Designing a minibinder against the calponin-homology domain of plectin

A lysine stood out at this site on the calponin-homology domain of human plectin. Lysine carries a charged tip on a long hydrocarbon stem, and both a helix and a loop of the starting minibinder rested against this one.

The target sequence: MTAKEKLLLWSQRMVEGYQGLRCDNFTSSWRDGRLFNAIIHRHKPLLIDMNKVYRQTNLENLDQAFSVAERDLGVTRLLDPEDVDVPQPDEKSIITYVSSLYDAMP

The starting binder, 80 residues long: QNNSSNIAESIYWFVKKVILPLAKEHYLKKGFATEKELDKILEKMKKIYKEKFNDDKVIPEKVQKKLFEAAQEKVKKELQ

Modelled complex:
């Protein structure tokens, strides 16, 4: 199993049980910021209010996830929300950031 | 032809074998890179990646810069 396949499987497992959330790729699936917040919530539920995540804009979700991950998990803020809230965010950038989340959540 | 060269594996290699070691090496010799020094290092990293994978670029320069700077902060903290 490739590193990309392992990371995708991990992402899918982390968001299992979150209504309406599905991780299919490392591009468009991440645009709305819901996957990032769900992964953080799965890891430490007190850090994220998932009810707000479902009602927030893409940019609000992205900024929240990146800020919480940096503040509480020590994950460097590698991505700007405006670079992810596009139809096809850069796959390599998403993989890089998601791998840093993976590394922070042993 | 398939997943075009295991993109995630090349990213892991580039971060672990190029970015992090160069960030640590620079910090130990000279401290935090200045903006001019970092621009030069980014060009070196791009050349290394292209020679290894014959590919234009692995990740955006903005992301490489943030990784490099974070790695230098980590080295600083480890030395305290």
């Amino acid at each position: 199993m490739t590193a990309k396949e392992k990371l995708l499987l991990w992402s899918q497992r982390m968001v299992e049980g979150y209504q309406g959330l599905r991780c299919d790729n490392f591009t468009s699936s991440w645009r709305d910021g819901r996957l990032f917040n769900a992964i953080i919530h799965r890891h430490k539920p007190l850090l994220i209010d998932m009810n707000k995540v479902y009602r927030q804009t893409n940019l609000e979700n992205l900024d929240q996830a990146f800020s919480v991950a940096e503040r509480d998990l020590g994950v460097t803020r590698l991505l700007d929300p405006e670079d992810v809230d596009v139809p096809q965010p850069d796959e390599k950038s998403i993989i890089t950031y998601v791998s840093s989340l993976y590394d922070a959540m042993p | 032809q398939n997943n075009s060269s295991n993109i995630a594996e090349s990213i892991y290699w580039f971060v672990k074998k190029v970015i992090l070691p160069l960030a640590k090496e620079h910090y130990l010799k000279k401290g935090f890179a200045t903006e001019k020094e970092l621009d030069k290092i980014l060009e070196k990293m791009k050349k290394i990646y292209k020679e290894k994978f014959n590919d234009d670029k692995v990740i955006p320069e903005k992301v490489q810069k943030k990784l490099f700077e974070a790695a230098q902060e980590k080295v600083k903290k480890e030395l305290q």

Every structure and outcome here came from computation, and none was measured at the bench.

That lysine was plectin's Lys92. The binder's Ile7, Ile11 and Ile59 packed around it, while Ala8 and Glu9, on helix 1, met the start of the target chain. On binder helix 3, Lys62 and Lys66 formed salt bridges with target aspartates, and Leu67 and Ala70 lay against a target loop.

The first variant, A8D, was predicted to destabilize the complex, though with some doubt. The binder's alanine had fitted against plectin's Ala3 and Lys4, whereas aspartate only grazed Ala3 and Ile95. The starting design remained the current lead.

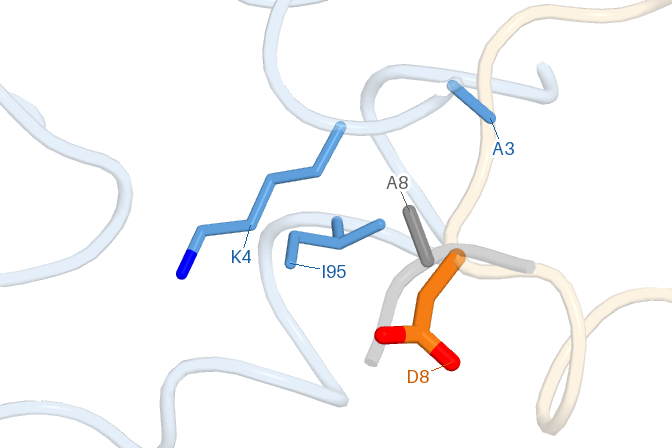
Binder substitution A8D, with the old side chain in gray, the new one in orange, and target Ala3, Lys4 and Ile95 in blue. Dashes in these pictures mark polar contacts in a single prediction; the text goes by what most predictions agree on, which may be fewer bonds.

I11F was predicted to destabilize the complex severely. Isoleucine had packed against plectin's Lys92, Ile95 and Thr96. Phenylalanine lost Thr96, and the binder's Ile7 came off Lys92, suggesting that shape mattered here as well as hydrophobicity.

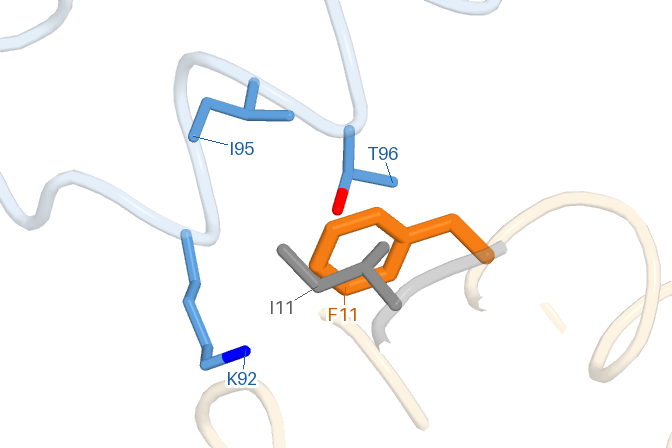
I11F beside target Lys92, Ile95 and Thr96.

Together, A33P and K36E were predicted to stabilize the complex, and this variant became the current lead. Neither loop position held a steady contact with plectin before or after, so the contacts did not explain the gain.

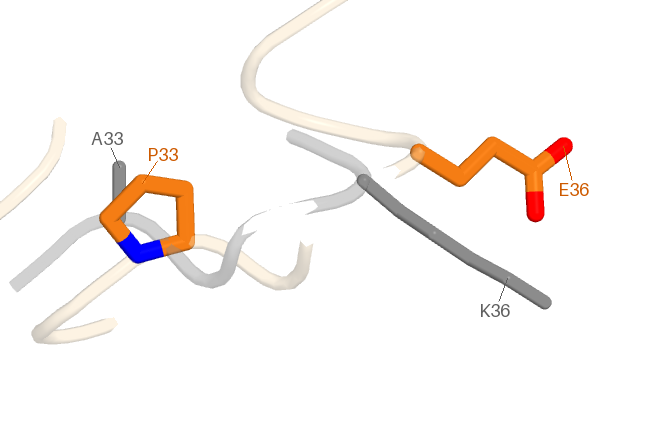
A33P and K36E, with no target residue near enough to draw.

The combination of A8D, W13F, D39P and I59V was predicted to destabilize the complex. This time the binder's Asp8 hydrogen-bonded to plectin's Thr2 and the backbone of Ala3 and Lys4, but its Ile11 lost target Thr96. Val59 kept the packing on target Lys92, and binder positions 13 and 39 stayed off the interface. No single substitution could be blamed.

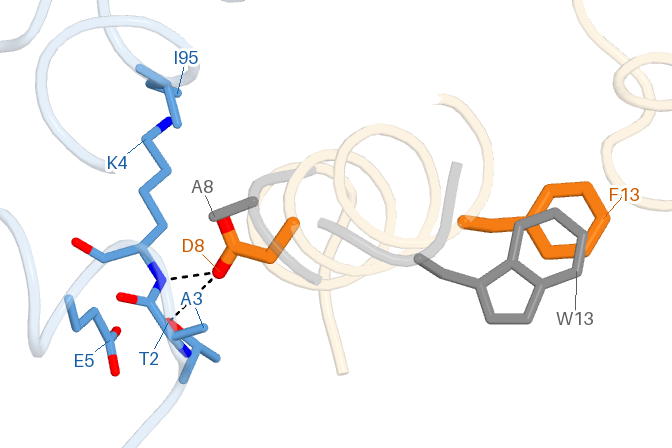
A8D and W13F, with target Thr2, Ala3 and Lys4.

Destabilization was also the prediction for S5N with K62N. The binder's Asn5 gained packing on plectin's Thr2, but neutral Asn62 gave up the salt bridges to target Asp80 and Asp83. The lost charge pairing seemed the likelier cause.

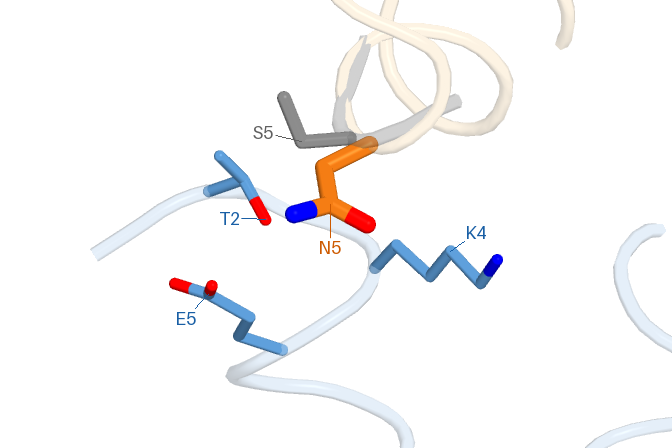
S5N near target Thr2, Lys4 and Glu5.

E9R and K16L, both on helix 1, were predicted to destabilize the complex greatly. The binder's Glu9 had leaned on plectin's Ala3, while arginine found no lasting partner, and position 16 had none either way. A helix's amino end, where Ala3 sat, generally suits negative charge, which may have favored glutamate.

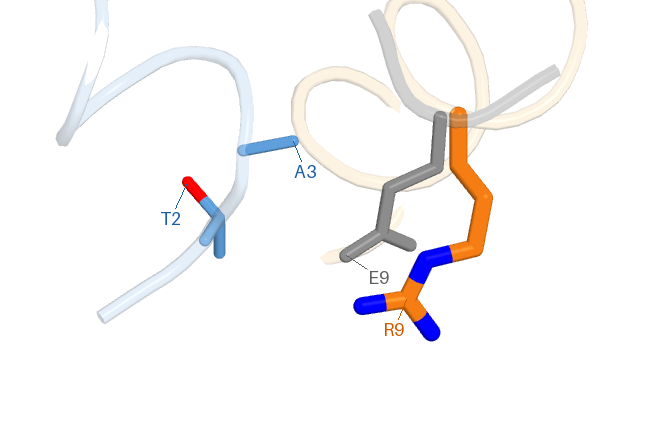
E9R with target Thr2 and Ala3.

For I11N, Y12K, I59E and V63F, the prediction was a large destabilization. No reliable binding arrangement emerged, so new contacts could not be read. Both replaced isoleucines had packed on plectin's Lys92, and making them polar plausibly removed that support.

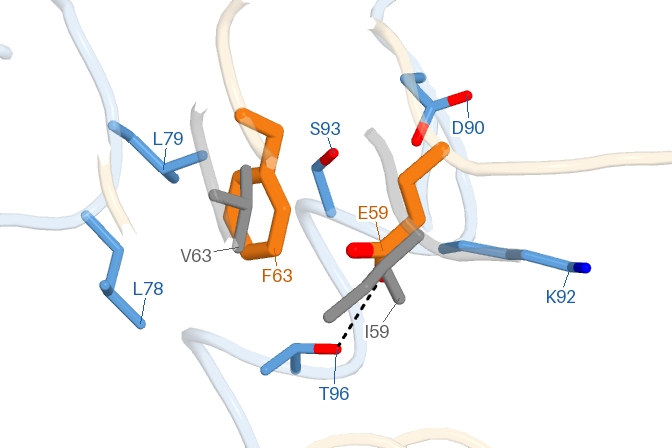
V63F and I59E, with target Leu78, Leu79, Lys92 and Thr96.

On its own, I59V was predicted to destabilize the complex. Valine still packed on plectin's Lys92 from the binder's loop, despite being a carbon smaller, and the contacts offered no clear reason for the loss.

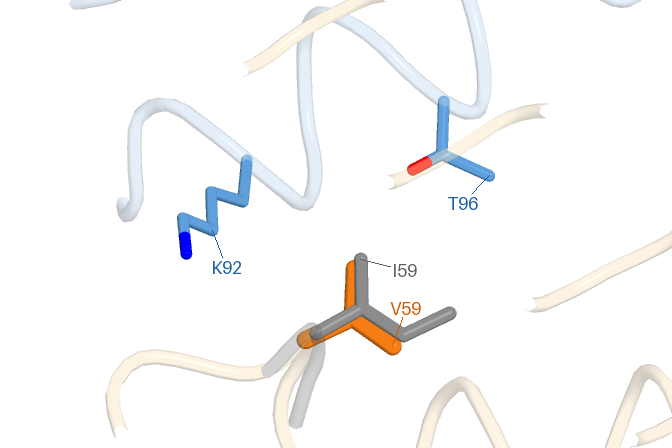
I59V beside target Lys92 and Thr96.

Pairing E9M with I11D was predicted to destabilize the complex sharply. The binder's Asp11 formed a salt bridge with plectin's Lys92, but the packing on Lys92, Ile95 and Thr96 disappeared. Met9 lost target Ala3, and the binder's Ile7 and Ala8 lost their packing too. A new charge pair apparently could not make up for a well-seated helix.

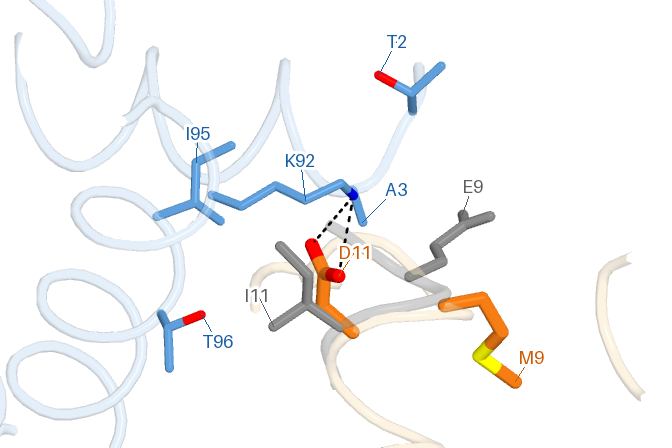
I11D and E9M, with target Ala3, Lys92, Ile95 and Thr96.

M45A, on helix 2, was predicted to destabilize the complex. Neither side chain steadily touched plectin, yet the binder's Ile11 lost target Thr96. Methionine may have supported the binder's own fold, and through it the interface.

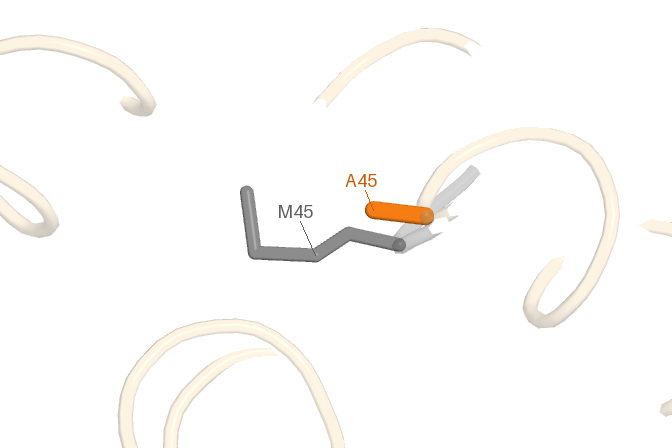
M45A, with no target residue within drawing range.

A large predicted destabilization followed A8Y, E9R, I59S and L67A. The binder's Tyr8 hydrogen-bonded to the backbone of plectin's Ala3 and Lys4 and reached Leu7 and Ile95, but the binder shifted position. Arg9 lost target Ala3, and the smaller Ser59 and Ala67 only brushed target Lys92 and Leu78, respectively. Richer contacts at one spot came with losses across the site.

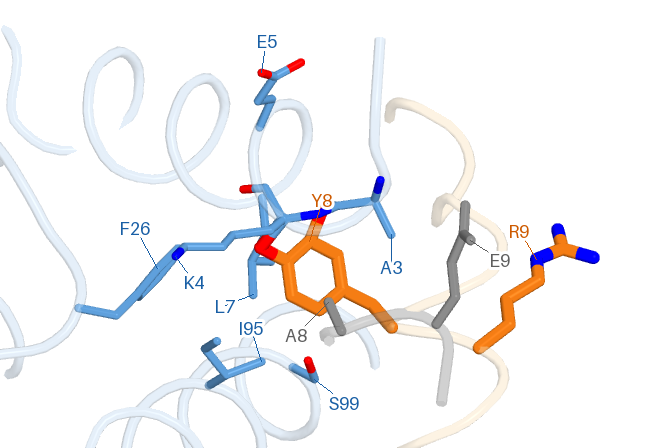
A8Y and E9R, with target Ala3, Lys4, Leu7 and Ile95.

The variant carrying D39P, N54G, I59V and E69R was predicted to stabilize the complex, and all four substitutions passed into the current lead. Val59 packed on plectin's Lys92 as isoleucine had, and the others made no steady target contact. Since I59V alone had been unfavorable, the gain presumably depended on one or more of its companions, perhaps through the binder's conformation.

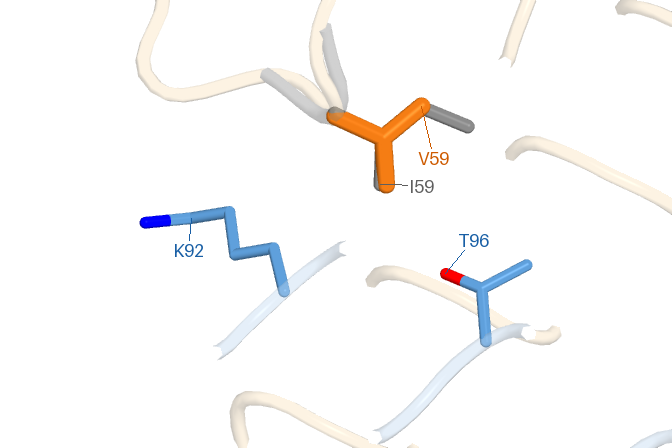
I59V with target Lys92 and Thr96.

Against this lead, T34S, M45A, G54N and K66R were predicted to destabilize the complex. The binder's Arg66 kept lysine's salt bridge to plectin's Asp80 and its packing on Leu78, adding a hydrogen bond to the Leu78 backbone. The other substitutions lay off the interface, but binder Ile11 again lost target Thr96, as it had with M45A alone.

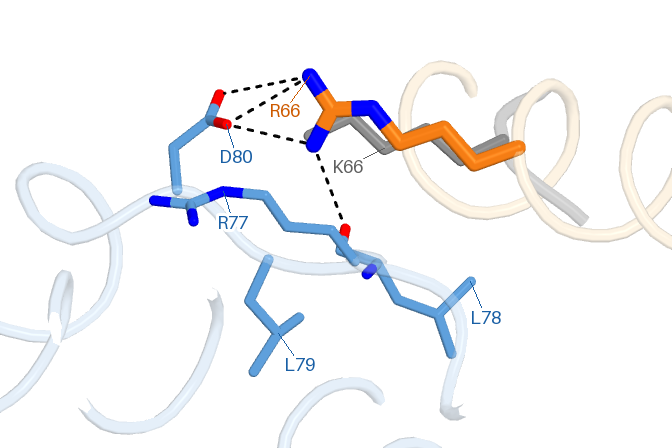
K66R beside target Arg77, Leu78, Leu79 and Asp80.

I11N, K57F, P60R and K62N were predicted to destabilize the complex heavily, and the binder could not be placed with confidence. The old residues had supplied packing on plectin's Asp90, Lys92, Ile95 and Thr96 and salt bridges to Asp80 and Asp83, so both kinds of support probably suffered at once.

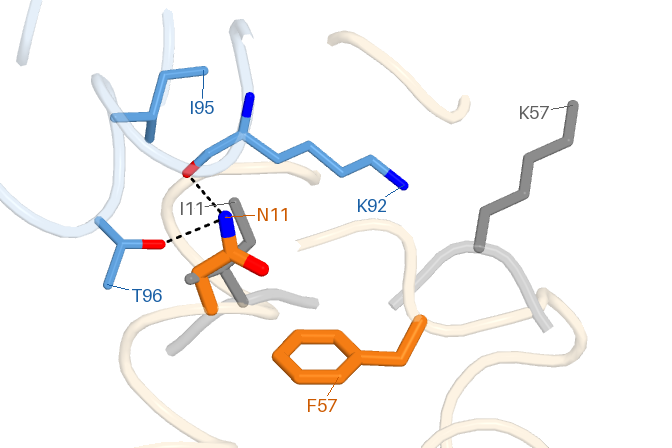
I11N and K57F, with target Lys92, Ile95 and Thr96.

N6L was predicted to stabilize the complex and joined the current lead. Asparagine had only skimmed plectin's Thr2, and leucine held no steady target contact, but the binder's Glu9 gained a hydrogen bond to the backbone of target Ala3. Leucine favors helices more than asparagine does, so it may have steadied helix 1.

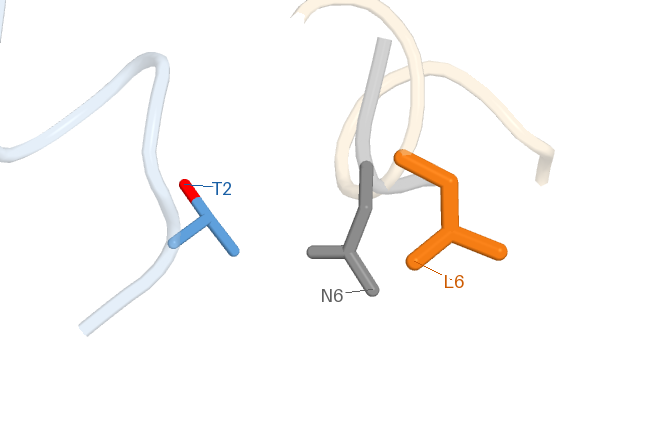
N6L near target Thr2.

A8D with V58P left the predicted stability essentially unchanged, and the lead was kept. The binder's Asp8 traded packing on plectin's Ala3 and Lys4 for glancing contact, while position 58 stayed at the fringe of target Lys92. Binder Glu9 lost its hydrogen bond, but Leu6 gained packing on target Lys6 and Leu7, possibly in compensation.

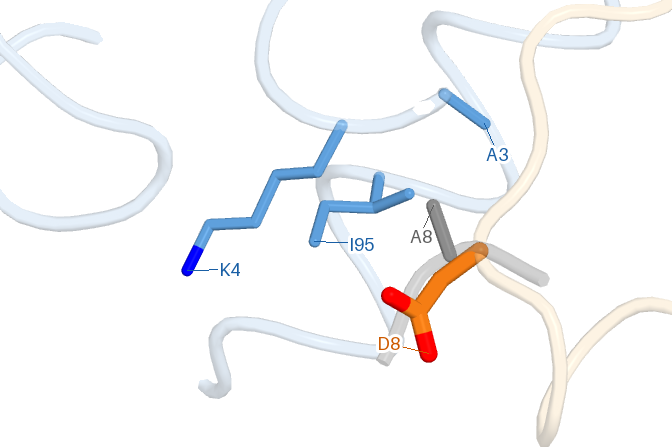
A8D with target Ala3, Lys4 and Ile95.

With I11Y, V59D, K62N and K66Y, the complex was predicted to be strongly destabilized. No trustworthy arrangement remained to inspect. The variant had replaced both lysines that paired with plectin's Asp80, along with aliphatic side chains on target Lys92, a likely explanation.

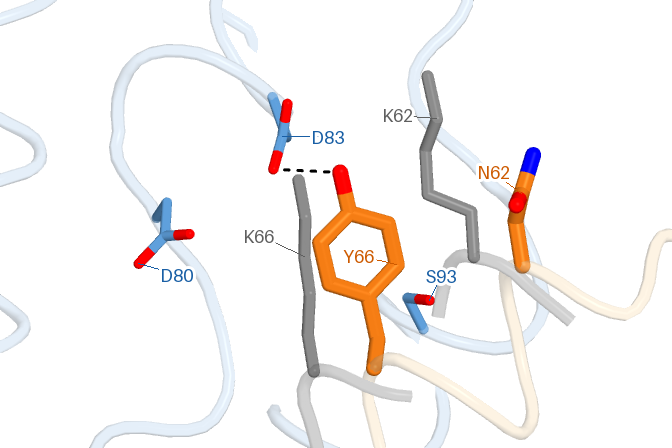
K66Y and K62N near target Asp80, Asp83 and Ser93, with the old binder overlaid on the new pose.

V59D and A70H were also predicted to destabilize the complex greatly, leaving the binder's placement uncertain. Valine had rested on plectin's Lys92 and alanine on its Thr76. Charge at the first position or bulk at the second could have been responsible.

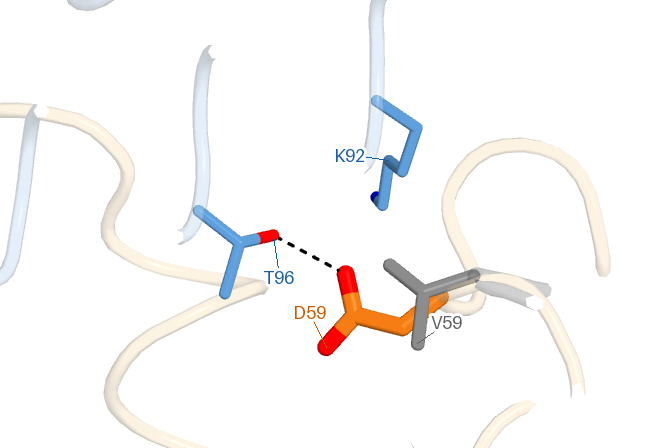
V59D beside target Lys92 and Thr96.

The best design overall was therefore the N6L variant, which also carried A33P, K36E, D39P, N54G, I59V and E69R. Its interface was modelled with confidence, and its complex was predicted to be far more stable than the starting one.

Its sequence: QNNSSLIAESIYWFVKKVILPLAKEHYLKKGFPTEEELPKILEKMKKIYKEKFGDDKVVPEKVQKKLFRAAQEKVKKELQ

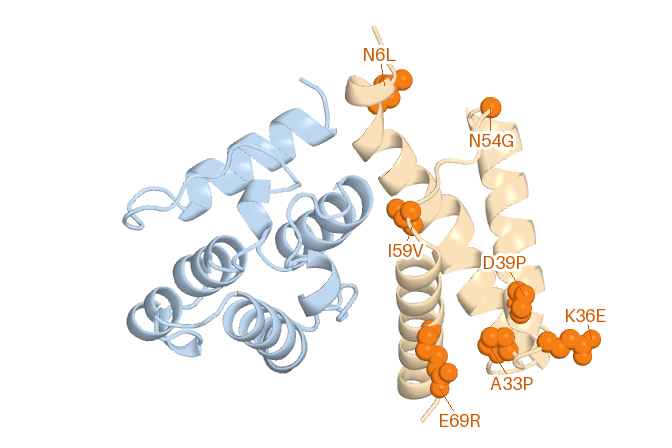
The whole final complex, with plectin in pale blue, the binder in pale orange, and side chains that differ from the start as orange spheres.

For this target, the predictions favored branched, nonpolar side chains around plectin's Lys92: the binder's Ile7, isoleucine or valine at 59, and especially Ile11, which also reached target Ile95 and Thr96. They favored keeping positive charges at binder positions 62 and 66, facing the target's aspartates, and Ala8 and Glu9 against target Ala3. The binder's Pro60, Leu67 and Ala70 completed the packing, though none was tested alone.

The predictions disfavored aromatic or polar residues at binder position 11 and trimming Met45, as well as combinations carrying arginine at 9, an acid at 59 or asparagine at 62. The predicted gains came from variants that preserved the chemistry of the interface while changing residues outside it.